# Mutating a minibinder against a TrkA family protein

The target was a TrkA family potassium uptake protein from Oscillospiraceae.

Target sequence: MNILIVGCGKVGSYLARVLENLGHDISIVDKSASALDASDNVRLAGFGGLCVCGEPIDVDVLRSAGIESCDAVVAVTPNDNTNIMVAEVATKIFGVRNVTARIYDPARQEVFSDRMDIQTICPTTLTVDSLLNSMLKEEE

Starting binder sequence: DLDKIKDVFNKFFNRLVELKEKGGDRDDIFKALDALEEQLYKAYLGGDDALDEFEKAFEEFDKAQ

Structure prediction before any mutation:
Amino acid sequence: MNILIVGCGKVGSYLARVLENLGHDISIVDKSASALDASDNVRLAGFGGLCVCGEPIDVDVLRSAGIESCDAVVAVTPNDNTNIMVAEVATKIFGVRNVTARIYDPARQEVFSDRMDIQTICPTTLTVDSLLNSMLKEEE
Amino acid sequence: DLDKIKDVFNKFFNRLVELKEKGGDRDDIFKALDALEEQLYKAYLGGDDALDEFEKAFEEFDKAQ
């Protein structure tokens, strides 16, 4: 698959490497040139996919990263609104069917998840659920 | 103008979340998103005139709240 990852932080860069090792064609966008440089971001060491430096909400940046022909978009920048905007653009303007946005704020996830044709991941609620499961397990 | 686009979308998305947190009707929030969504695409792809039109529609939505 052709997969566009928006955001080259810890999750984005790790995901890019995992998906490339599975045989997918990966493009990744970040506004920070150092996040895309393997000498500054060791998580990208050996990454052979396309790197595009620019503002993720800029349509020309997204086009340069291949959004017009990608099979999937994953938005994992640190900013919830940026991720939502990228997901909206991917689904509604470019017709991408496989779109996932990371949203840290549970209230924001609730507004945008069920209404949009996108998948949302909320690390806040996932972490709380995992911690509750760990803390509240019954011992035998 | 990327800065203006960011400002417009931030204000809109933040306001929808505020309405949800204040106990706003979820159907009202989704109707607002549907009604403004086409103008949102025009604002994203269009110039400052399209952004101004979106902001006007958003102000009218906000007055009804």

All structures and binding outcomes described here were predicted by computation, not measured.

## The middle of helix 1 and its surroundings

Trial 1 applied F13S+V17W to the starting design. In helix 1, binder Phe13 lay against target Asn81, Ile84, Met85 and Phe112, and binder Val17 against target Ala107 and Arg108. The pair was predicted to be highly unfavorable for binding and was dropped. The variant could not be placed reliably on the target. Lost hydrophobic contact at 13 or crowding at 17 could have been responsible.

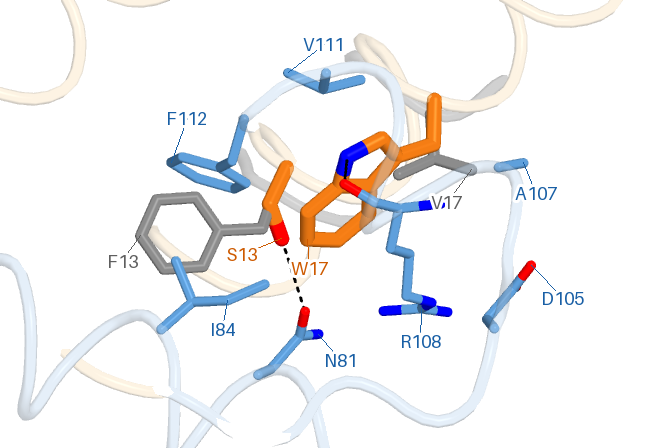
F13S+V17W near target Ile84, Ala107, Arg108 and Phe112, with old side chains in gray, new ones in orange and target residues in blue. Each close-up shows one of several predicted models, with close polar atoms joined by dashes; the discussion ignores those that don't recur across predictions.

Trial 2 made E37R in helix 2, where binder Glu37 formed salt bridges with target Lys92 and Arg115 but sat near the like-charged Glu88. The sequence containing E37R was predicted to bind about as tightly as before and was not kept. The arginine paired with target Glu88, hydrogen-bonded to the Arg115 backbone and touched Met116, but lay near Lys92. It probably traded one repulsion for another.

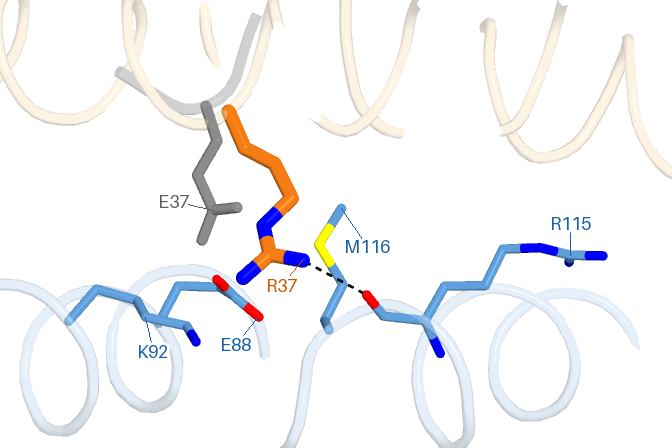
E37R among target Glu88, Lys92, Arg115 and Met116.

Trial 3, F9Y+F13R, changed binder Phe9, which touched target Met85, and binder Phe13, which shared that contact. The variant showed greatly reduced predicted binding and was discarded. With no dependable bound arrangement, its contacts could not explain the loss, though both mutations added polarity at a largely hydrophobic patch.

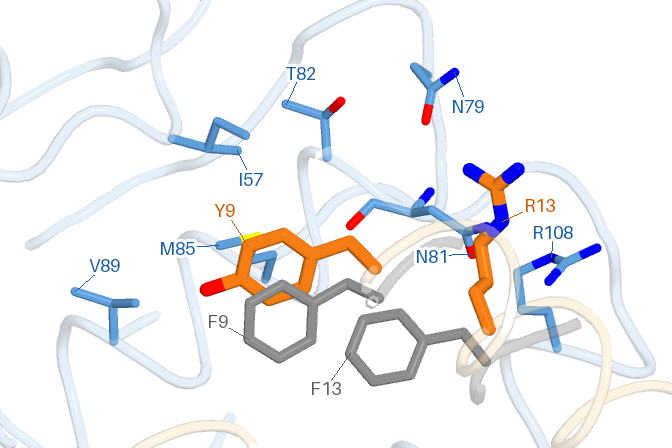
F9Y+F13R laid onto the earlier design's pose, near target Ile57, Asn81, Met85 and Arg108.

Trial 4 introduced L33N in helix 2, where the leucine rested on target Phe112. Given L33N, the binder was expected to bind about the same, so leucine stayed. The asparagine made no lasting target contact, suggesting that the leucine's contact contributed little in this design.

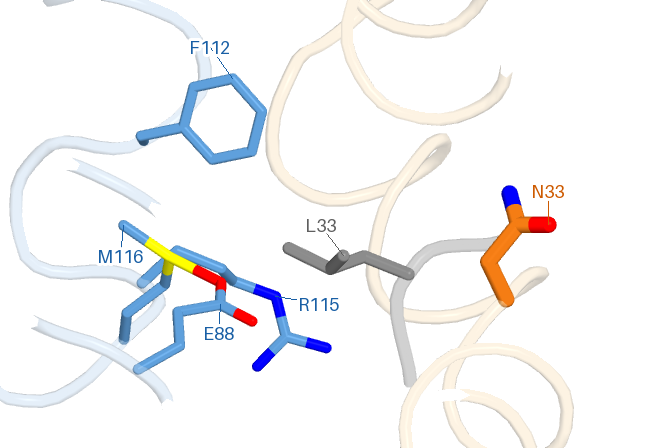
L33N with target Glu88, Phe112, Arg115 and Met116.

Trial 5 combined K6V+V17E. Binder Lys6 lay along target Glu55 and Ile57, forming a salt bridge with the former, while binder Val17 met target Ala107 and Arg108. The combination was computed to be strongly unfavorable for binding and was rejected. No reliable complex emerged. Removing the salt bridge or putting a charge in place of a nonpolar contact might each have been costly.

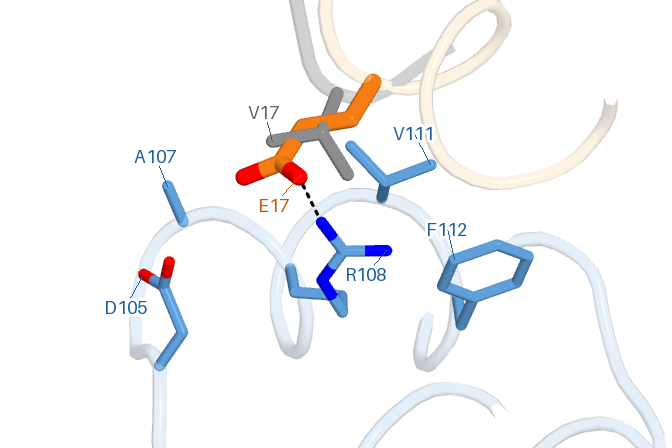
V17E near target Asp105, Ala107, Arg108 and Val111.

Trial 6 tested F13R alone, replacing the ring that touched target Asn81, Ile84, Met85 and Phe112. This sequence was predicted to bind far more loosely and was set aside. The arginine gained a salt bridge with target Glu88 and kept the ring's contacts apart from Met85. The ion pair apparently could not repay the cost of bringing a charge into hydrophobic surroundings.

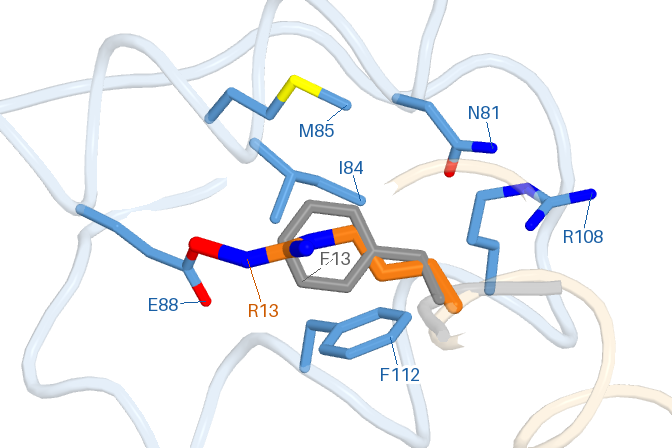
F13R among target Ile84, Met85, Glu88 and Phe112.

Trial 7 made L2A at the start of helix 1, where the leucine touched target Glu55 and Asp58. The L2A variant showed essentially unchanged predicted binding and was not adopted. Alanine only grazed target Glu55, Ile57 and Asp58, so a large hydrophobic side chain probably added little at this acidic edge.

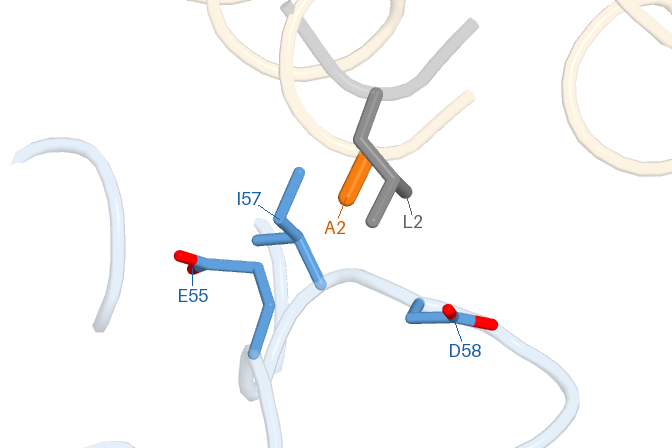
L2A beside target Glu55, Ile57 and Asp58.

Trial 8, F13Y+E37G, added a hydroxyl to the binder ring facing target Ile84 and Phe112 and removed the glutamate that paired with target Lys92 and Arg115. With these mutations the binder was expected to bind much worse, and the starting sequence remained the best design so far. The variant's placement was uncertain. Glycine forfeits salt bridges and tends to destabilize helices, but its effect was not isolated.

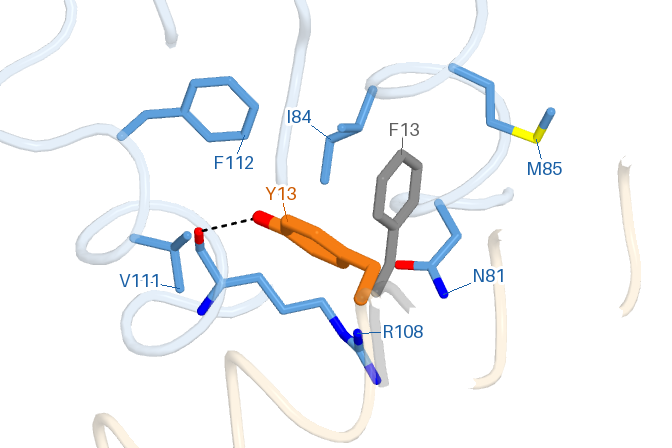
F13Y, from F13Y+E37G, near target Asn81, Ile84, Met85 and Phe112.

Trial 9, F13Y+F30N, paired the same tyrosine with a change to binder Phe30, which leaned on target Arg115 from helix 2. The pair was predicted to be favorable for binding and gave the new best design so far. Binder Tyr13 touched target Ile84, Arg108, Val111 and Phe112 and hydrogen-bonded to the Arg108 backbone. Binder Asn30 hydrogen-bonded to target Asp114 and, through its own backbone, to Arg115. Binder Arg26 gained hydrogen bonds to the target backbone at Glu110 and Val111, although some contacts elsewhere were lost. The new polar network may have helped, but neither mutation could be credited alone.

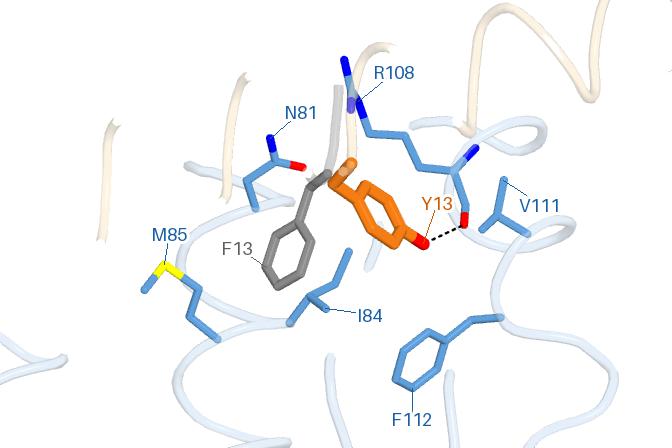
F13Y, from F13Y+F30N, near target Ile84, Arg108, Val111 and Phe112.

Trial 10 made Y13L in that design, removing the ring and its hydrogen bond to target Arg108. The sequence containing Y13L was predicted to bind more tightly and was carried forward. Leucine settled against target Asn81, Ile84 and Phe112, while binder Lys6 reached target Met85 and binder Phe9 reached target Glu88. A smaller hydrophobic side chain may have let helix 1 seat better, outweighing the lost hydrogen bonding.

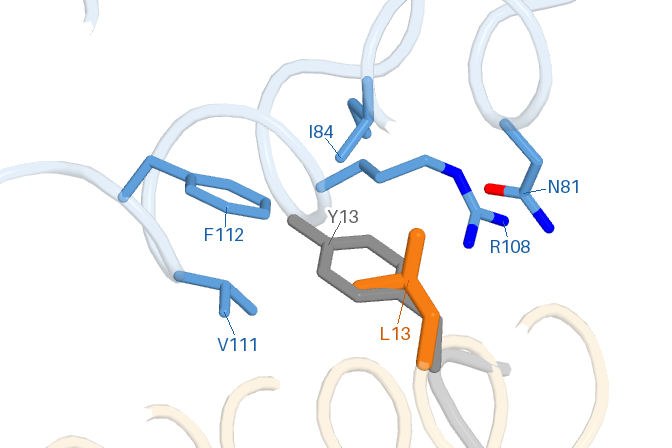
Y13L among target Asn81, Ile84, Arg108 and Phe112.

## The surfaces facing target Val111, Phe112 and Glu88

Trial 11 introduced L33F. In the best design so far, binder Leu33 touched target Val111, Phe112 and Arg115. The L33F variant showed sharply reduced predicted binding and was dropped. The ring reached target Glu88 instead of Val111, and binder Phe9 lost contact with target Ile84 and Glu88. Since asparagine had been tolerated here earlier, excess bulk seemed the likely problem.

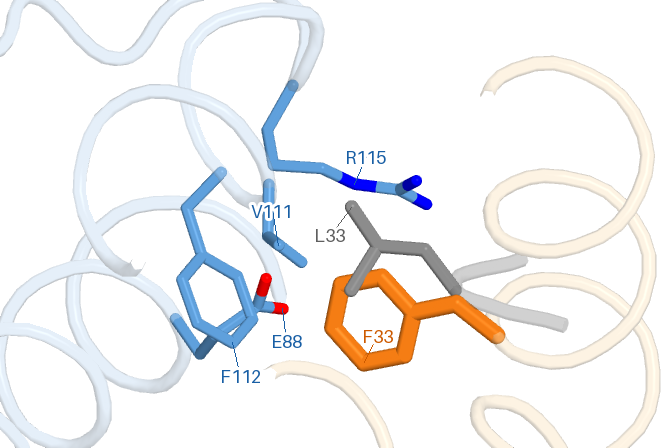
L33F with target Glu88, Val111, Phe112 and Arg115.

Trial 12, I29W+L40Y, enlarged two helix 2 residues. Binder Ile29 only brushed target Val111, as binder Leu40 did target Met85 and Glu88. Given both mutations, the binder was expected to bind far worse, and neither was kept. The tryptophan still hardly reached the target, while the tyrosine pressed against target Glu88. Binder Phe9 again lost target Ile84 and Glu88, hinting that added bulk disturbed the seating of helix 1.

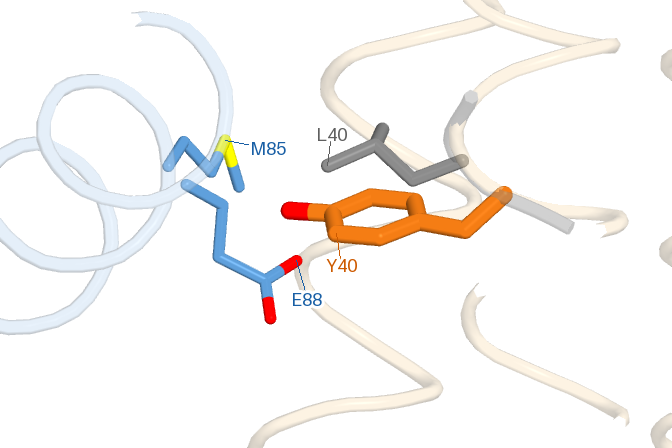
L40Y beside target Met85 and Glu88.

Trial 13 combined L16F+N30K. Binder Leu16 lightly touched target Val111, and binder Asn30 hydrogen-bonded to target Asp114. The pair was modelled as very unfavorable for binding and was rejected. The phenylalanine added no real contact, the lysine found no steady partner, and binder Val17 lost target Ala107 and Val111. Either the missing hydrogen bond or the larger ring could have mattered.

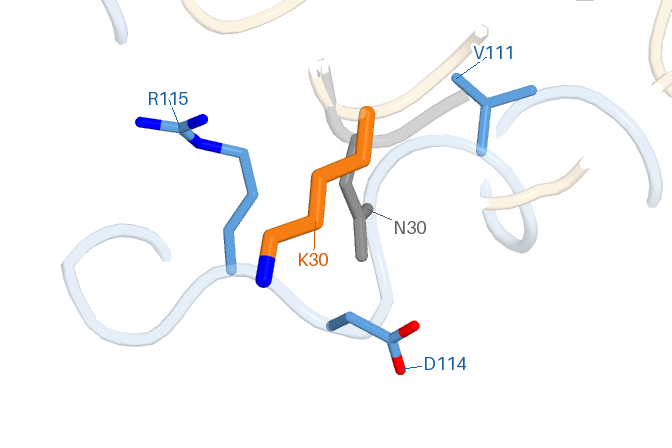
N30K near target Val111, Asp114 and Arg115.

Trial 14 made L2D+L13R. Binder Leu2 now rested on target Ile57 and Asp58, and binder Leu13 on target Asn81, Ile84 and Phe112. This sequence was predicted to bind much more loosely and was discarded. No trustworthy bound structure was obtained. The result fitted the earlier cost of arginine at 13, though an aspartate near the target's acidic edge may have contributed.

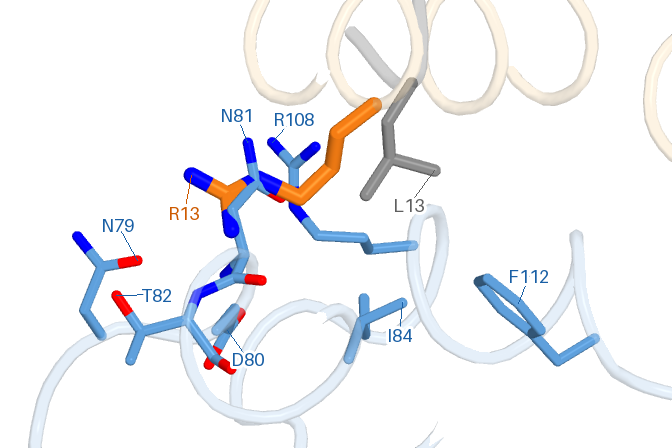
L13R laid onto the earlier design's pose, near target Asn81, Ile84, Arg108 and Phe112.

Trial 15, L16I, exchanged the helix 1 leucine that skimmed target Val111 for its isomer. The L16I variant showed improved predicted binding and became the best design so far. Binder Ile16 and Ile29 both now made firm contact with target Val111. Branching closer to the backbone probably gave a snugger fit without adding volume.

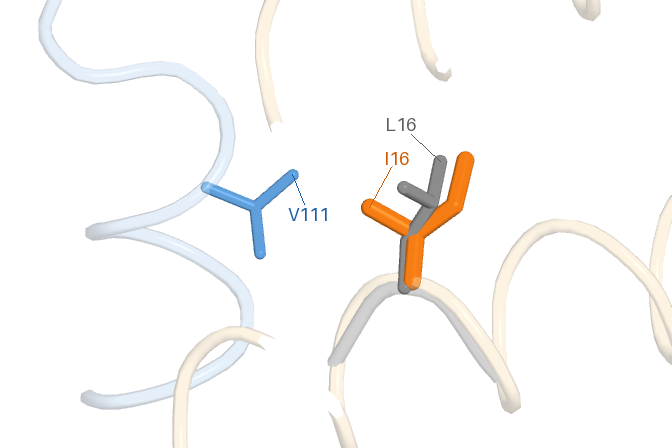
L16I beside target Val111.

Trial 16 made I16R at that same contact with target Val111. Given I16R, the binder was expected to bind far worse, so isoleucine stayed. The arginine stretched across target Val111, Phe112 and Arg115, and binder Arg26 lost its hydrogen bond to the backbone of target Glu110. A positive charge beside target Arg115 and against hydrophobic side chains likely outweighed the wider contact.

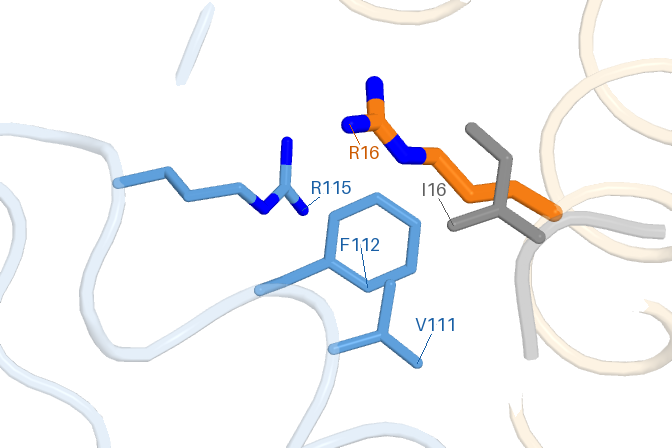
I16R with target Val111, Phe112 and Arg115.

## Along helix 1, from target Met85 to Glu110

Trial 17 introduced F9M, replacing the binder ring that covered target Ile84, Met85 and Glu88. F9M was predicted to be unfavorable for binding and was not kept. Methionine retained only target Met85, while binder Leu13 lost target Phe112 and binder Tyr44 lost target Met85. The broad, rigid ring seemed to support packing that a flexible chain could not.

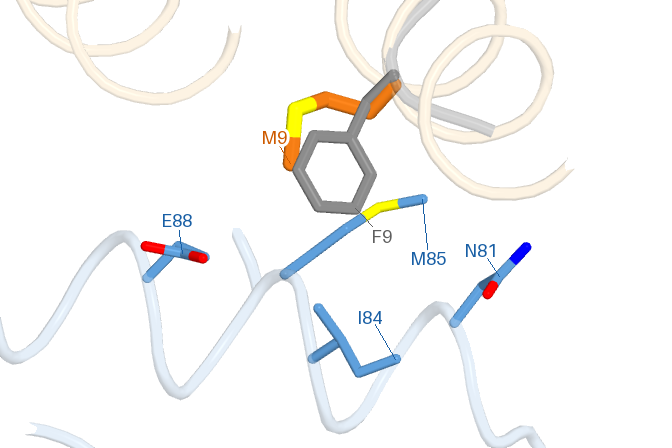
F9M near target Asn81, Ile84, Met85 and Glu88.

Trial 18 combined N14H+E21D. Binder Asn14 hydrogen-bonded to target Asn81 and Arg108, and binder Glu21 touched target Ala107 near the like-charged Asp105. The sequence containing both was predicted to bind more loosely and was set aside. Histidine held no stable target contact, and the shorter aspartate scarcely reached target Ala107. Either loss was a plausible cause.

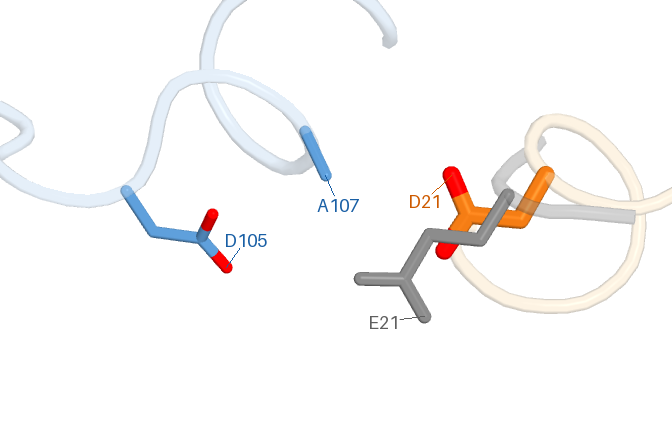
E21D beside target Asp105 and Ala107.

Trial 19, N14Y+K20E, replaced the same hydrogen-bonding asparagine along with binder Lys20, which lay against target Val111 and formed a salt bridge with Glu110. The variant showed reduced predicted binding and was dropped. Tyrosine found no consistent partner, and the new glutamate faced the negative charge of target Glu110. Lost hydrogen bonds and repulsion probably contributed, in unknown shares.

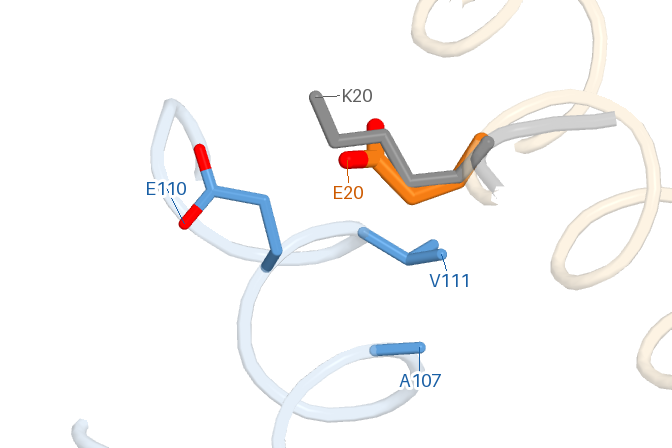
K20E near target Ala107, Glu110 and Val111.

## The whole interface

The best design overall came from trial 15 and carried F13L+L16I+F30N relative to the start. It was predicted to bind far better than the starting design, with a confidently modelled interface.

Final binder sequence: DLDKIKDVFNKFLNRIVELKEKGGDRDDINKALDALEEQLYKAYLGGDDALDEFEKAFEEFDKAQ

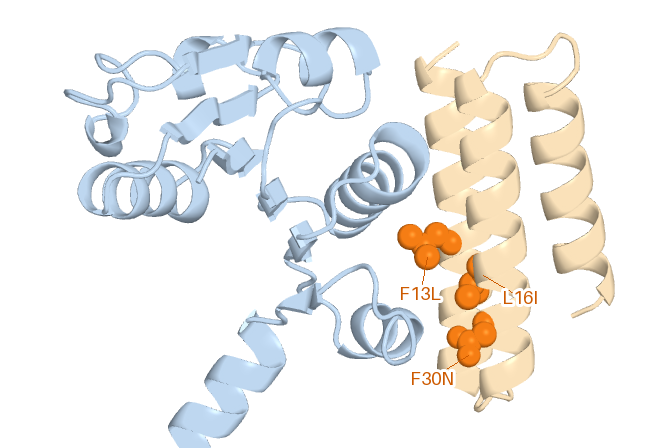
The final complex, with the target in pale blue, the binder in pale orange and the side chains of F13L+L16I+F30N as orange spheres.

The predictions favored a closely fitted hydrophobic center: an aromatic ring at binder position 9 over target Ile84 and Met85, leucine at 13 against target Ile84 and Phe112, and isoleucine at 16 on target Val111. Binder Val17 and Tyr44 extended this surface, although the former was never changed alone and the latter never changed at all.

Around that center, the favored design offered complementary polar groups: asparagine at 14 for target Asn81 and Arg108, asparagine at 30 and arginine at 26 for target Asp114, and lysines at 6 and 20 for target Glu55 and Glu110. Support for these was less direct, coming from modelled contacts and, except at 26, paired mutations.

The predictions argued against arginine at binder positions 13 and 16, methionine at 9, phenylalanine at 33, and large aromatics at 29 and 40 together. Across the hydrophobic center, they favored nonpolar side chains of a fitting shape over added bulk or charge.